Scientist: The target is an exosome protein from a Thermoplasmatota archaeon, possibly just one domain: MVTFHYIEFKTYCHATENLDKVKKAIENLVGQELEMEVSDAEGYYGNPIKILEGKISRNREMDAFFDRLPREIIKRLLDDLERRIDERCNFFFRIDKGKAYDEEFSLTRGDYSIRVRARVESYPSRKETAVEKMEEYLPFGKESA

The starting binder is an antibody Fv: VH: QVQLQESGPGLVAPSQSLSITCTVSGFPLDDYKMNWVRQPPGKGLEWLGMINFSGNTYYNSALKSRLSISKDNSKSQVFLKMNSLHTDDTARYYCARQYKRRFPYWGQGTTVTVSS VL: DIVLTQSPASLSASVGETVTITCRASGNILGFLAWYQQKQGKSPQLLVYYASNLADGVPSRFSGSGSGTQYSLKINSLQPDDFGSYYCQHASYSSSTFGGGTKLEIK

Co-folded model of the target and the binder:
């Protein structure tokens, strides 16, 4: 069964940051080496930044990504799931970039983050359907003791 | 073993408030969504509401103004409060442990009669 | 809000017969439908989830099927223990609803 079309990972590397360290933070989160596109952009004030983007689209890799997420992250995602899925059936959250470099994963709302966007396969393509599908997909607790 | 047990007042007068406690054992309460469901005599099941892992609550829209669900994780207890009771609120009240989109575990239920 | 309409409301059948109970949803629920059995004076027990998966310990003579807005529960070769009430259920992220129930009585 296909749950996602793909999962995208995006972060910024500012001029004062080390690109290899930023890349390692994403790879720590994904749990594997990841082929990434690196492109140049400007921030809001014209400051130079690099954009790192990676994607996984094989079912085993996408399932493994969610299976490796800490229990507390899955719990929090389930707790406010409706706010994390948009009308285009994107499921998104942000992981603290600094902590990810140290192999510690926590949700954040800050800009110093790795953006995770999972495009949920839902038919019909509606937010409500995607929310229901994600609640079934993200296991937390056990059906039996 | 997973166990859920409801306890409530039995008989309550109209216009008063109902308080029911669901005491659970065999699992950590803060890892599960917990639901309240009632069943009037001879009638079907009616969902009342649910409390999420962190304490966020959701209610049957027709009853929302009268319902309050809370919990105490350290005591392994979930609470249902319903205000402004009517005789129509006479029912057996159940708590149920949710897994995904289904309720595999239910308490035995407790009967509440609303009567003068 | 999803509304579930069960039919029939009541049904009489003999041991050994096969019966089918239906549940119609007011909108597409994509298989997110569960079935419960409730014997007189007892709590509901989960039978089927996600339209067609049997819960642990449920005899294989029970089966669920359906998609979209149309769902059914089939009980082959009825046993004395199968008589009682049956409910379908759909849960969304923020709500849950039950069908009106079907009472299955011995003929």
């Amino acid at each position: 069964m296909v749950t996602f079309h793909y999962i995208e990972f995006k972060t910024y590397c500012h001029a004062t940051e080390n690109l290899d360290k930023v890349k390692k933070a994403i790879e720590n989160l994904v749990g594997q080496e990841l082929e990434m596109e690196v492109s140049d952009a400007e921030g809001y004030y014209g400051n130079p930044i690099k954009i790192l983007e990676g994607k996984i689209s094989r079912n085993r890799e996408m399932d493994a990504f969610f299976d490796r997420l800490p229990r507390e992250i899955i719990k929090r995602l389930l707790d406010d799931l409706e706010r994390r899925i948009d009308e285009r059936c994107n499921f998104f959250f942000r992981i603290d970039k600094g902590k990810a470099y140290d192999e510690e994963f926590s949700l954040t709302r800050g800009d110093y983050s790795i953006r995770v966007r999972a495009r949920v396969e839902s038919y019909p393509s509606r937010k409500e359907t995607a929310v229901e599908k994600m609640e079934e997909y993200l296991p937390f607790g056990k059906e039996s003791a | 073993q997973v166990q859920l047990q409801e306890s409530g007042p039995g008989l309550v007068a109209p216009s008063q408030s109902l308080s029911i406690t669901c005491t659970v054992s065999g699992f950590p309460l803060d890892d599960y969504k917990m639901n309240w469901v009632r069943q009037p005599p001879g009638k079907g099941l009616e969902w009342l509401g649910m409390i999420n892992f962190s304490g966020n609550t959701y209610y049957n829209s027709a009853l929302k103004s009268r319902l309050s669900i809370s919990k105490d994780n350290s005591k392994s207890q979930v609470f249902l409060k319903m205000n402004s009771l009517h005789t129509d609120d006479t029912a057996r009240y159940y708590c149920a442990r949710q897994y995904k989109r289904r309720f595999p575990y239910w308490g035995q239920g407790t009967t509440v009669t609303v009567s003068s | 809000d999803i509304v579930l309409t069960q039919s029939p409301a009541s049904l009489s059948a003999s041991v050994g017969e096969t019966v089918t109970i239906t549940c119609r949803a007011s909108g597409n629920i994509l298989g997110f439908l569960a079935w419960y059995q409730q014997k007189q004076g007892k709590s509901p027990q989960l039978l089927v989830y996600y339209a067609s998966n049997l819960a642990d310990g449920v005899p294989s003579r029970f089966s669920g099927s359906g998609s979209g807005t149309q769902y059914s529960l089939k009980i082959n070769s009825l046993q004395p223990d199968d008589f009682g009430s049956y409910y379908c259920q759909h849960a969304s992220y923020s709500s849950s609803t039950f069908g009106g129930g079907t009472k299955l009585e011995i003929k």

Where does it sit?

Colleague: Against two helical stretches of the target, Arg71 to Glu82 and Val131 to Glu136, and the loop from Phe140 to Ala145. Binder residues carry HC or LC, for heavy or light chain, and are numbered sequentially along each; unprefixed residues are the target's. All structures and binding effects here are computed, not measured.

Scientist: Should I prioritize a variant combining HC K33Y and N52L with LC F32Y and Y93R?

Colleague: Yes, predicted binding rises sharply, making it the parent, our running best. In CDR-L3, LC Arg93 forms salt bridges with Glu82 and Glu135, which tyrosine cannot. HC Tyr33 trades lysine's Glu135 bridge for a hydrogen bond to Asp79 and packing on Phe140. HC Leu52 rests against Asp79 instead of bonding to its backbone, and LC Tyr32 keeps only the Glu132 contact. The four share the credit.

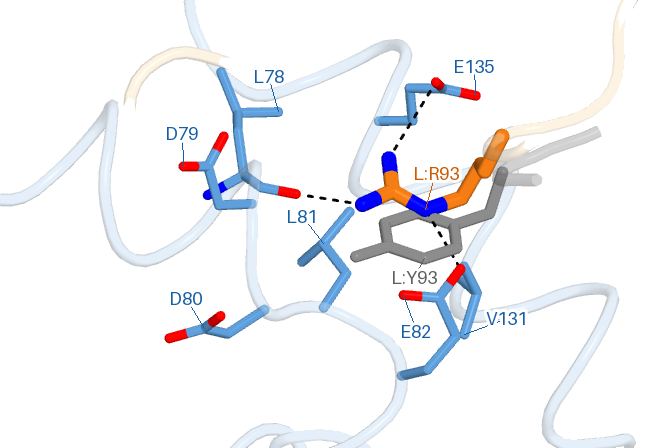
LC Y93R near Glu82 and Glu135, with the old side chain gray, the new orange and target residues blue. Throughout, dashed lines are the polar contacts of just the one model drawn; the text goes by what most predictions agree on, which may be fewer bonds.

Scientist: How would you classify HC P28F and S54I with LC N53T?

Colleague: Enhancing, by prediction, so this becomes the parent. In CDR-H2, HC Ile54 gives up serine's side-chain bond to Asp79 but lies against Lys75, Arg76 and Asp79, while the backbones of HC Gly55 and Asn56 gain bonds to Asp79. HC Tyr33 switches its bond to Glu135. The other two positions make no lasting contact, so isoleucine is the likeliest contributor, though it isn't isolated.

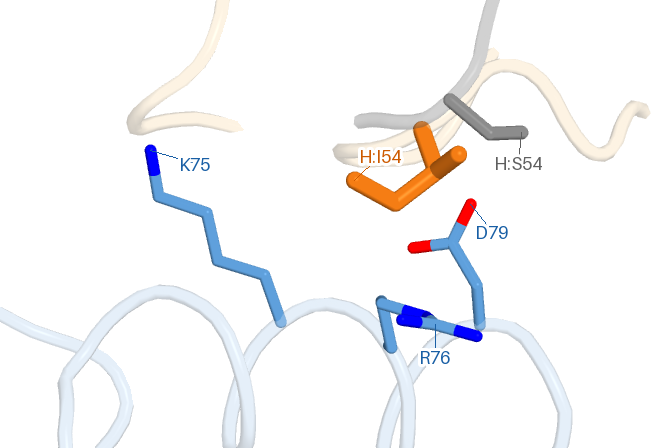
HC S54I beside Lys75, Arg76 and Asp79.

Scientist: Is HC K100R a better binder, worse or equivalent?

Colleague: Much worse, in the prediction. This CDR-H3 residue keeps its charge and Phe140 contact, but bonds to the backbone of Glu135 and Leu138 instead of Glu136. HC Asn56 also loses some hold on Asp79. Those shifts don't fully explain so large a drop.

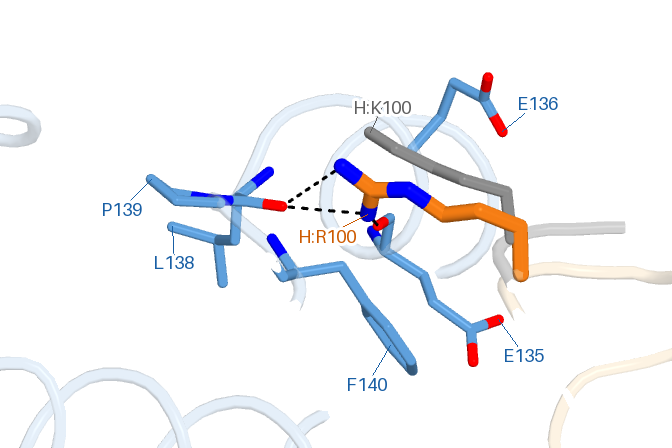
HC K100R with Glu135, Glu136, Leu138 and Phe140.

Scientist: Is HC Y33L with G55R and N56K worth prioritizing?

Colleague: No, expected binding falls steeply, and no reliable pose emerges. In the parent, HC Tyr33 touches Glu135 and Phe140, while HC Gly55 and Asn56 bond to Asp79. Long side chains might disturb that turn, but the mutations can't be separated.

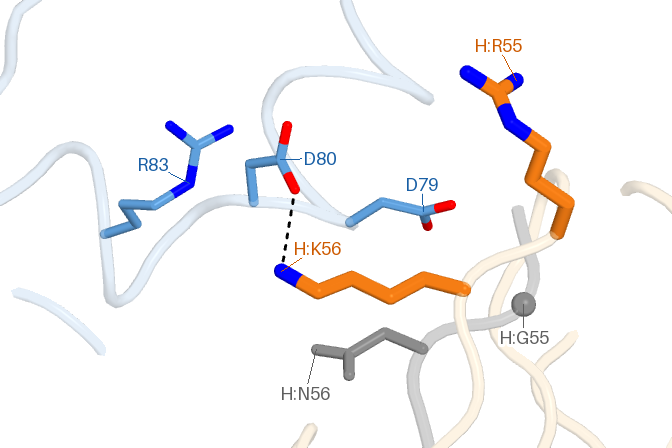
HC N56K and G55R near Asp79, Asp80 and Arg83.

Scientist: How does HC Y33I alone classify?

Colleague: As strongly detrimental to predicted affinity, with the docking uncertain. Isoleucine has neither the hydroxyl that bonds to Glu135 nor the ring that meets Phe140, suggesting this CDR-H1 position needs more than hydrophobicity.

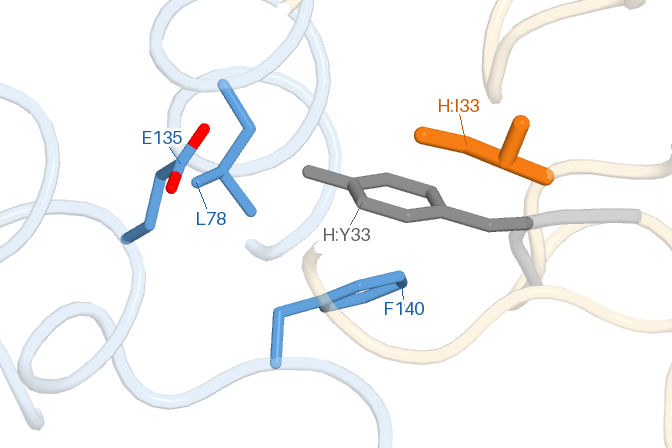
HC Y33I with Leu78, Glu135 and Phe140.

Scientist: How do you evaluate HC Y33N, Y58L and R102Q together?

Colleague: As a far worse binder, computationally, with no trustworthy placement. Asparagine is polar but probably too short to stand in for HC Tyr33. Leucine cannot make HC Tyr58's hydrogen bond to Glu82, nor glutamine HC Arg102's salt bridge to Glu143. Any of these could matter.

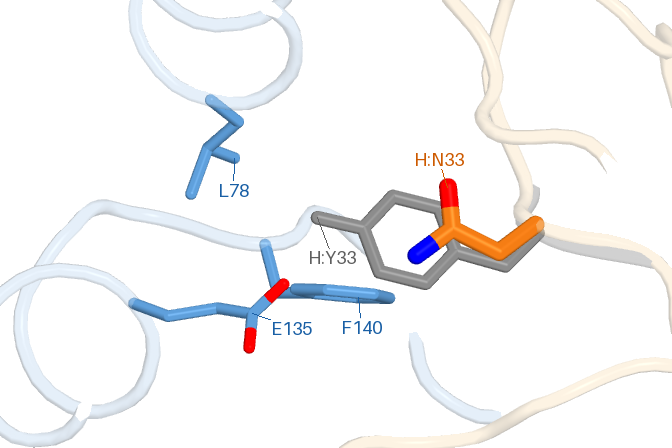
HC Y33N overlaid on the parent's pose, near Leu78, Glu135 and Phe140.

Scientist: Should HC Y58K go on my list to make?

Colleague: No, modelled binding drops heavily. Lysine might seem a natural partner for Glu82, yet it finds no stable contact where tyrosine has a hydrogen bond. The HC Tyr33 bond to Glu135 and HC Gly55 bond to Asp79 go too, so the CDR-H2 ring may help seat its neighbors.

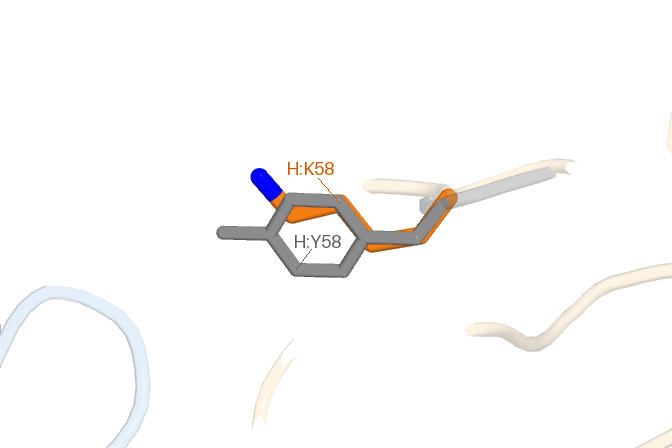
HC Y58K, with the parent overlaid on the variant's pose and no target residue close enough to draw.

Scientist: Are HC D31W and G55R with LC S92H enhancing, neutral or detrimental?

Colleague: Severely detrimental, as predicted, and the pose is unresolved. Tryptophan cannot keep HC Asp31's salt bridge to Lys75, and arginine again replaces the glycine beside Asp79. LC Ser92 only grazes Glu132 in the parent. The blame can't be divided.

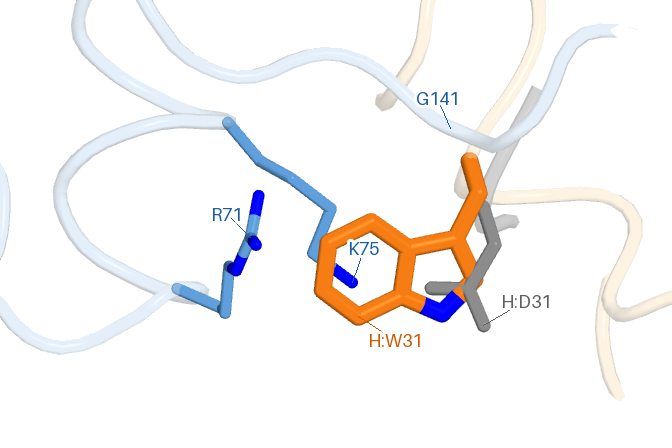
HC D31W near Arg71, Lys75 and Gly141.

Scientist: Do HC F53Y, Y58R and R102Q with LC Y50N give a better or worse binder?

Colleague: A much worse one is predicted, without a dependable pose. HC Phe53 nestles against Lys75, Leu78 and Phe140, where a hydroxyl may fit poorly. The other mutations replace the partners of Glu82, Glu143 and Glu136, respectively.

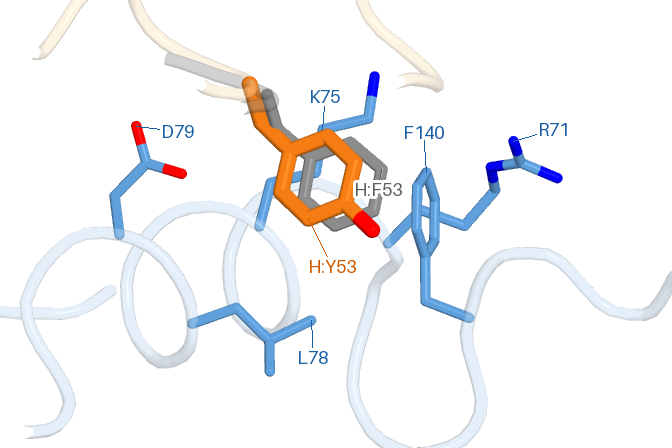
HC F53Y among Lys75, Leu78, Asp79 and Phe140.

Scientist: Would you prioritize LC Y50N by itself?

Colleague: No, this alone cuts predicted binding sharply and leaves the placement in doubt. In CDR-L2, LC Tyr50 both lies against Glu136 and hydrogen-bonds to it. Asparagine presumably lacks the reach and surface.

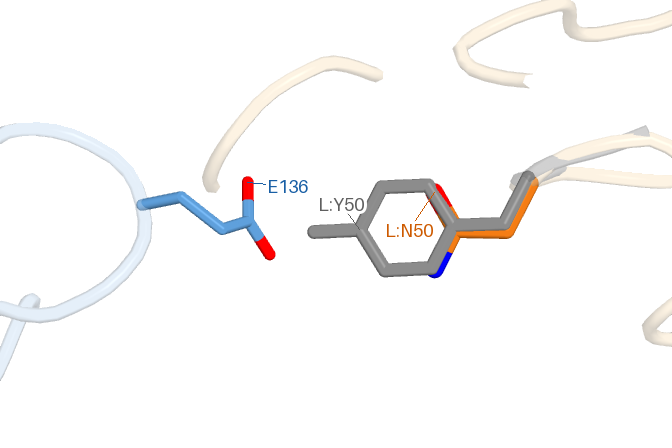
LC Y50N overlaid on the parent's pose, beside Glu136.

Scientist: What class do HC L52W with LC Y50H and R93A fall into?

Colleague: Strongly detrimental in the modelling, with no convincing complex. Alanine cannot form LC Arg93's salt bridges, histidine may fall short of Glu136, and tryptophan could crowd Asp79 where leucine fits. These remain possibilities.

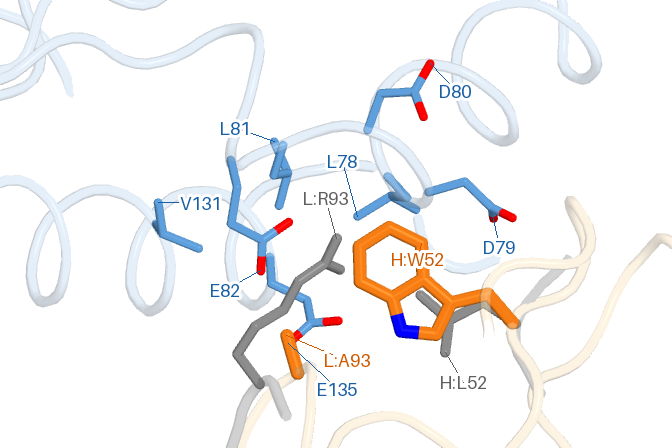
LC R93A and HC L52W overlaid on the parent's pose, near Asp79, Glu82 and Glu135.

Scientist: Evaluate LC A91Y: better, worse or equivalent?

Colleague: A better binder, by prediction, and it becomes the parent. Alanine makes no persistent contact, whereas tyrosine extends from CDR-L3 to press against Glu135 and hydrogen-bond to it. That apparently outweighs the losses, which include HC Arg101's bridge to Glu135 and HC Lys100's bond to the Glu136 backbone.

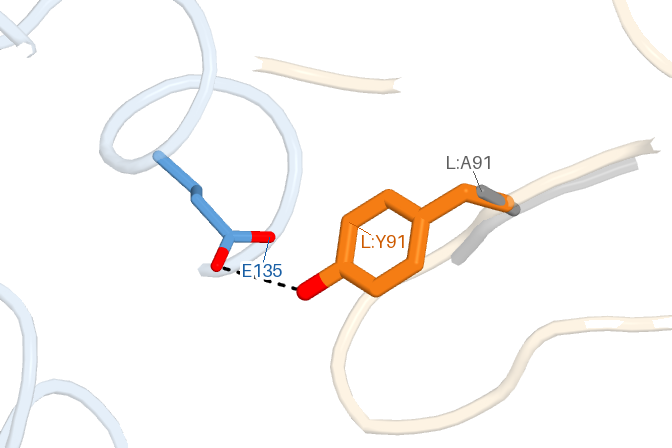
LC A91Y beside Glu135.

Scientist: Should I give HC F27W priority?

Colleague: There's no particular reason to; expected binding is about unchanged, and the parent stays. Either ring in CDR-H1 merely brushes Ala145, so extra size seems to add nothing.

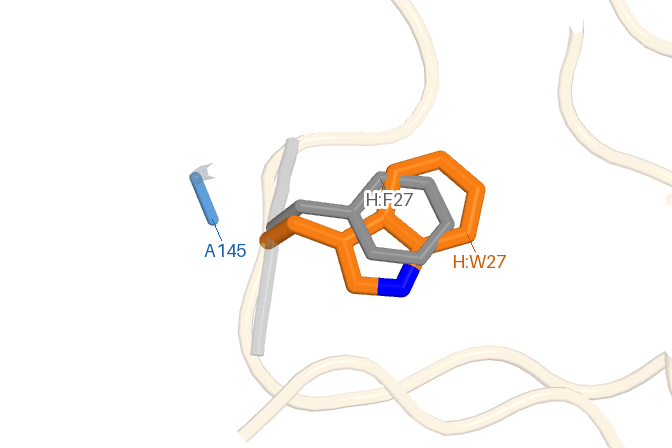
HC F27W near Ala145.

Scientist: How would you class HC F53A and I54Y with LC R93Y?

Colleague: Very detrimental to computed affinity. HC Ala53 loses the packing against Lys75 and Leu78, and LC Tyr93 forfeits both salt bridges. HC Tyr54 adds a bond to Glu72, but elsewhere HC Asp30 loses its Lys75 bridge and HC Tyr33 its Glu135 bond.

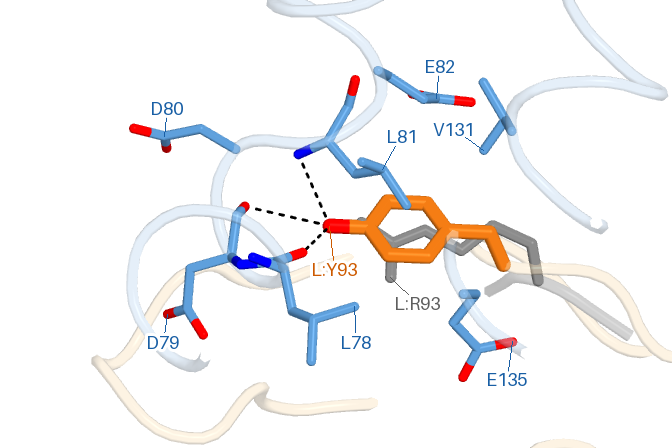
LC R93Y near Leu78, Leu81, Glu82 and Glu135.

Scientist: And is LC R93Y alone better, worse or equivalent?

Colleague: Worse, the prediction says, though less so than that combination. Tyrosine keeps the packing and backbone bonds, even adding one to Leu81, but cannot pair charges with Glu82 and Glu135. That points to the positive charge as arginine's advantage.

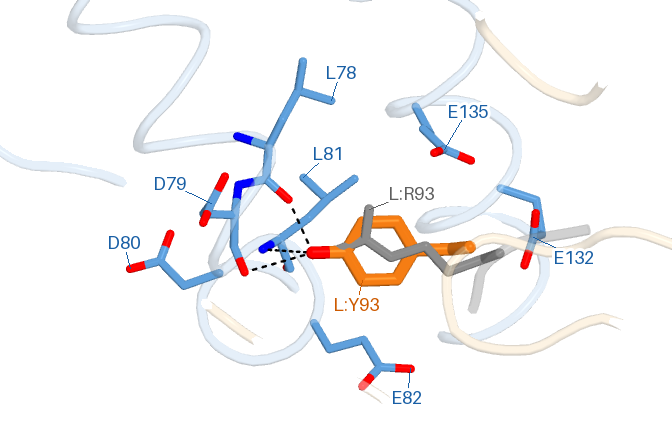
LC R93Y with Leu81, Glu82, Glu132 and Glu135.

Scientist: Should I prioritize HC I54H with LC Y50L and R93Q?

Colleague: No, predicted binding falls a long way. LC Gln93 retains only a touch on Glu82, and LC Leu50 meets Glu136 without a hydrogen bond. HC His54 bonds to Glu72 and Asp79, and HC Tyr33 moves from Glu135 toward Asp79, but these new bonds apparently don't compensate.

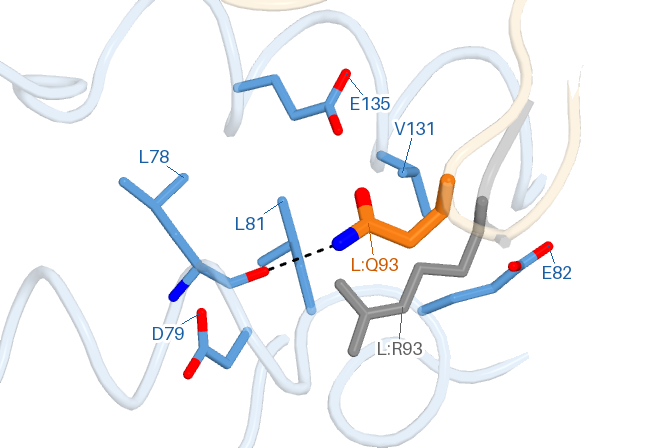
LC R93Q near Glu82 and Glu135, with the parent overlaid on the variant's pose.

Scientist: Which design comes out best overall?

Colleague: The one carrying HC P28F, K33Y, N52L and S54I with LC F32Y, N53T, A91Y and Y93R. It is predicted to bind far better than the start, with a confidently modelled interface. Its sequence is: VH: QVQLQESGPGLVAPSQSLSITCTVSGFFLDDYYMNWVRQPPGKGLEWLGMILFIGNTYYNSALKSRLSISKDNSKSQVFLKMNSLHTDDTARYYCARQYKRRFPYWGQGTTVTVSS VL: DIVLTQSPASLSASVGETVTITCRASGNILGYLAWYQQKQGKSPQLLVYYASTLADGVPSRFSGSGSGTQYSLKINSLQPDDFGSYYCQHYSRSSSTFGGGTKLEIK

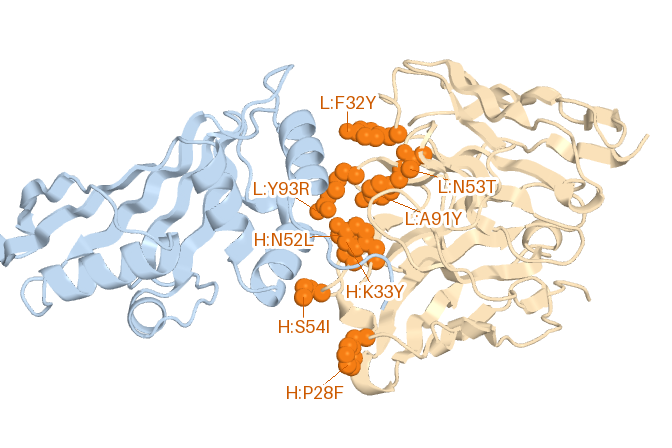
The final complex, target pale blue and binder pale orange, with side chains that differ from the start as orange spheres.

Scientist: So what does this target want from a binder?

Colleague: The predictions favor tyrosines and selected positive charges around its glutamates. LC Arg93 bridges Glu82 and Glu135, HC Tyr33 and LC Tyr91 bond to Glu135, HC Tyr58 to Glu82, and LC Tyr50 to Glu136. Single mutations support each of those choices, and lysine over arginine at HC 100.

Other preferences are less certain, since they rest on combined mutations or contacts alone. HC Phe53 and Ile54 supply hydrophobic packing along the helix around Lys75, and the CDR-H2 backbone through HC Gly55 and Asn56 holds Asp79. HC Asp30 and Asp31 pair with Lys75, HC Arg101 with Glu132 and Glu136, and HC Arg102 with Glu143, while HC Tyr99 lies along the target's loop.

The predictions argue against shortening the interface tyrosines, removing the charge at LC 93, or assuming that any basic residue suits an acidic neighbor. Here a charge seems to help only where it can reach its partner without unsettling the surrounding contacts.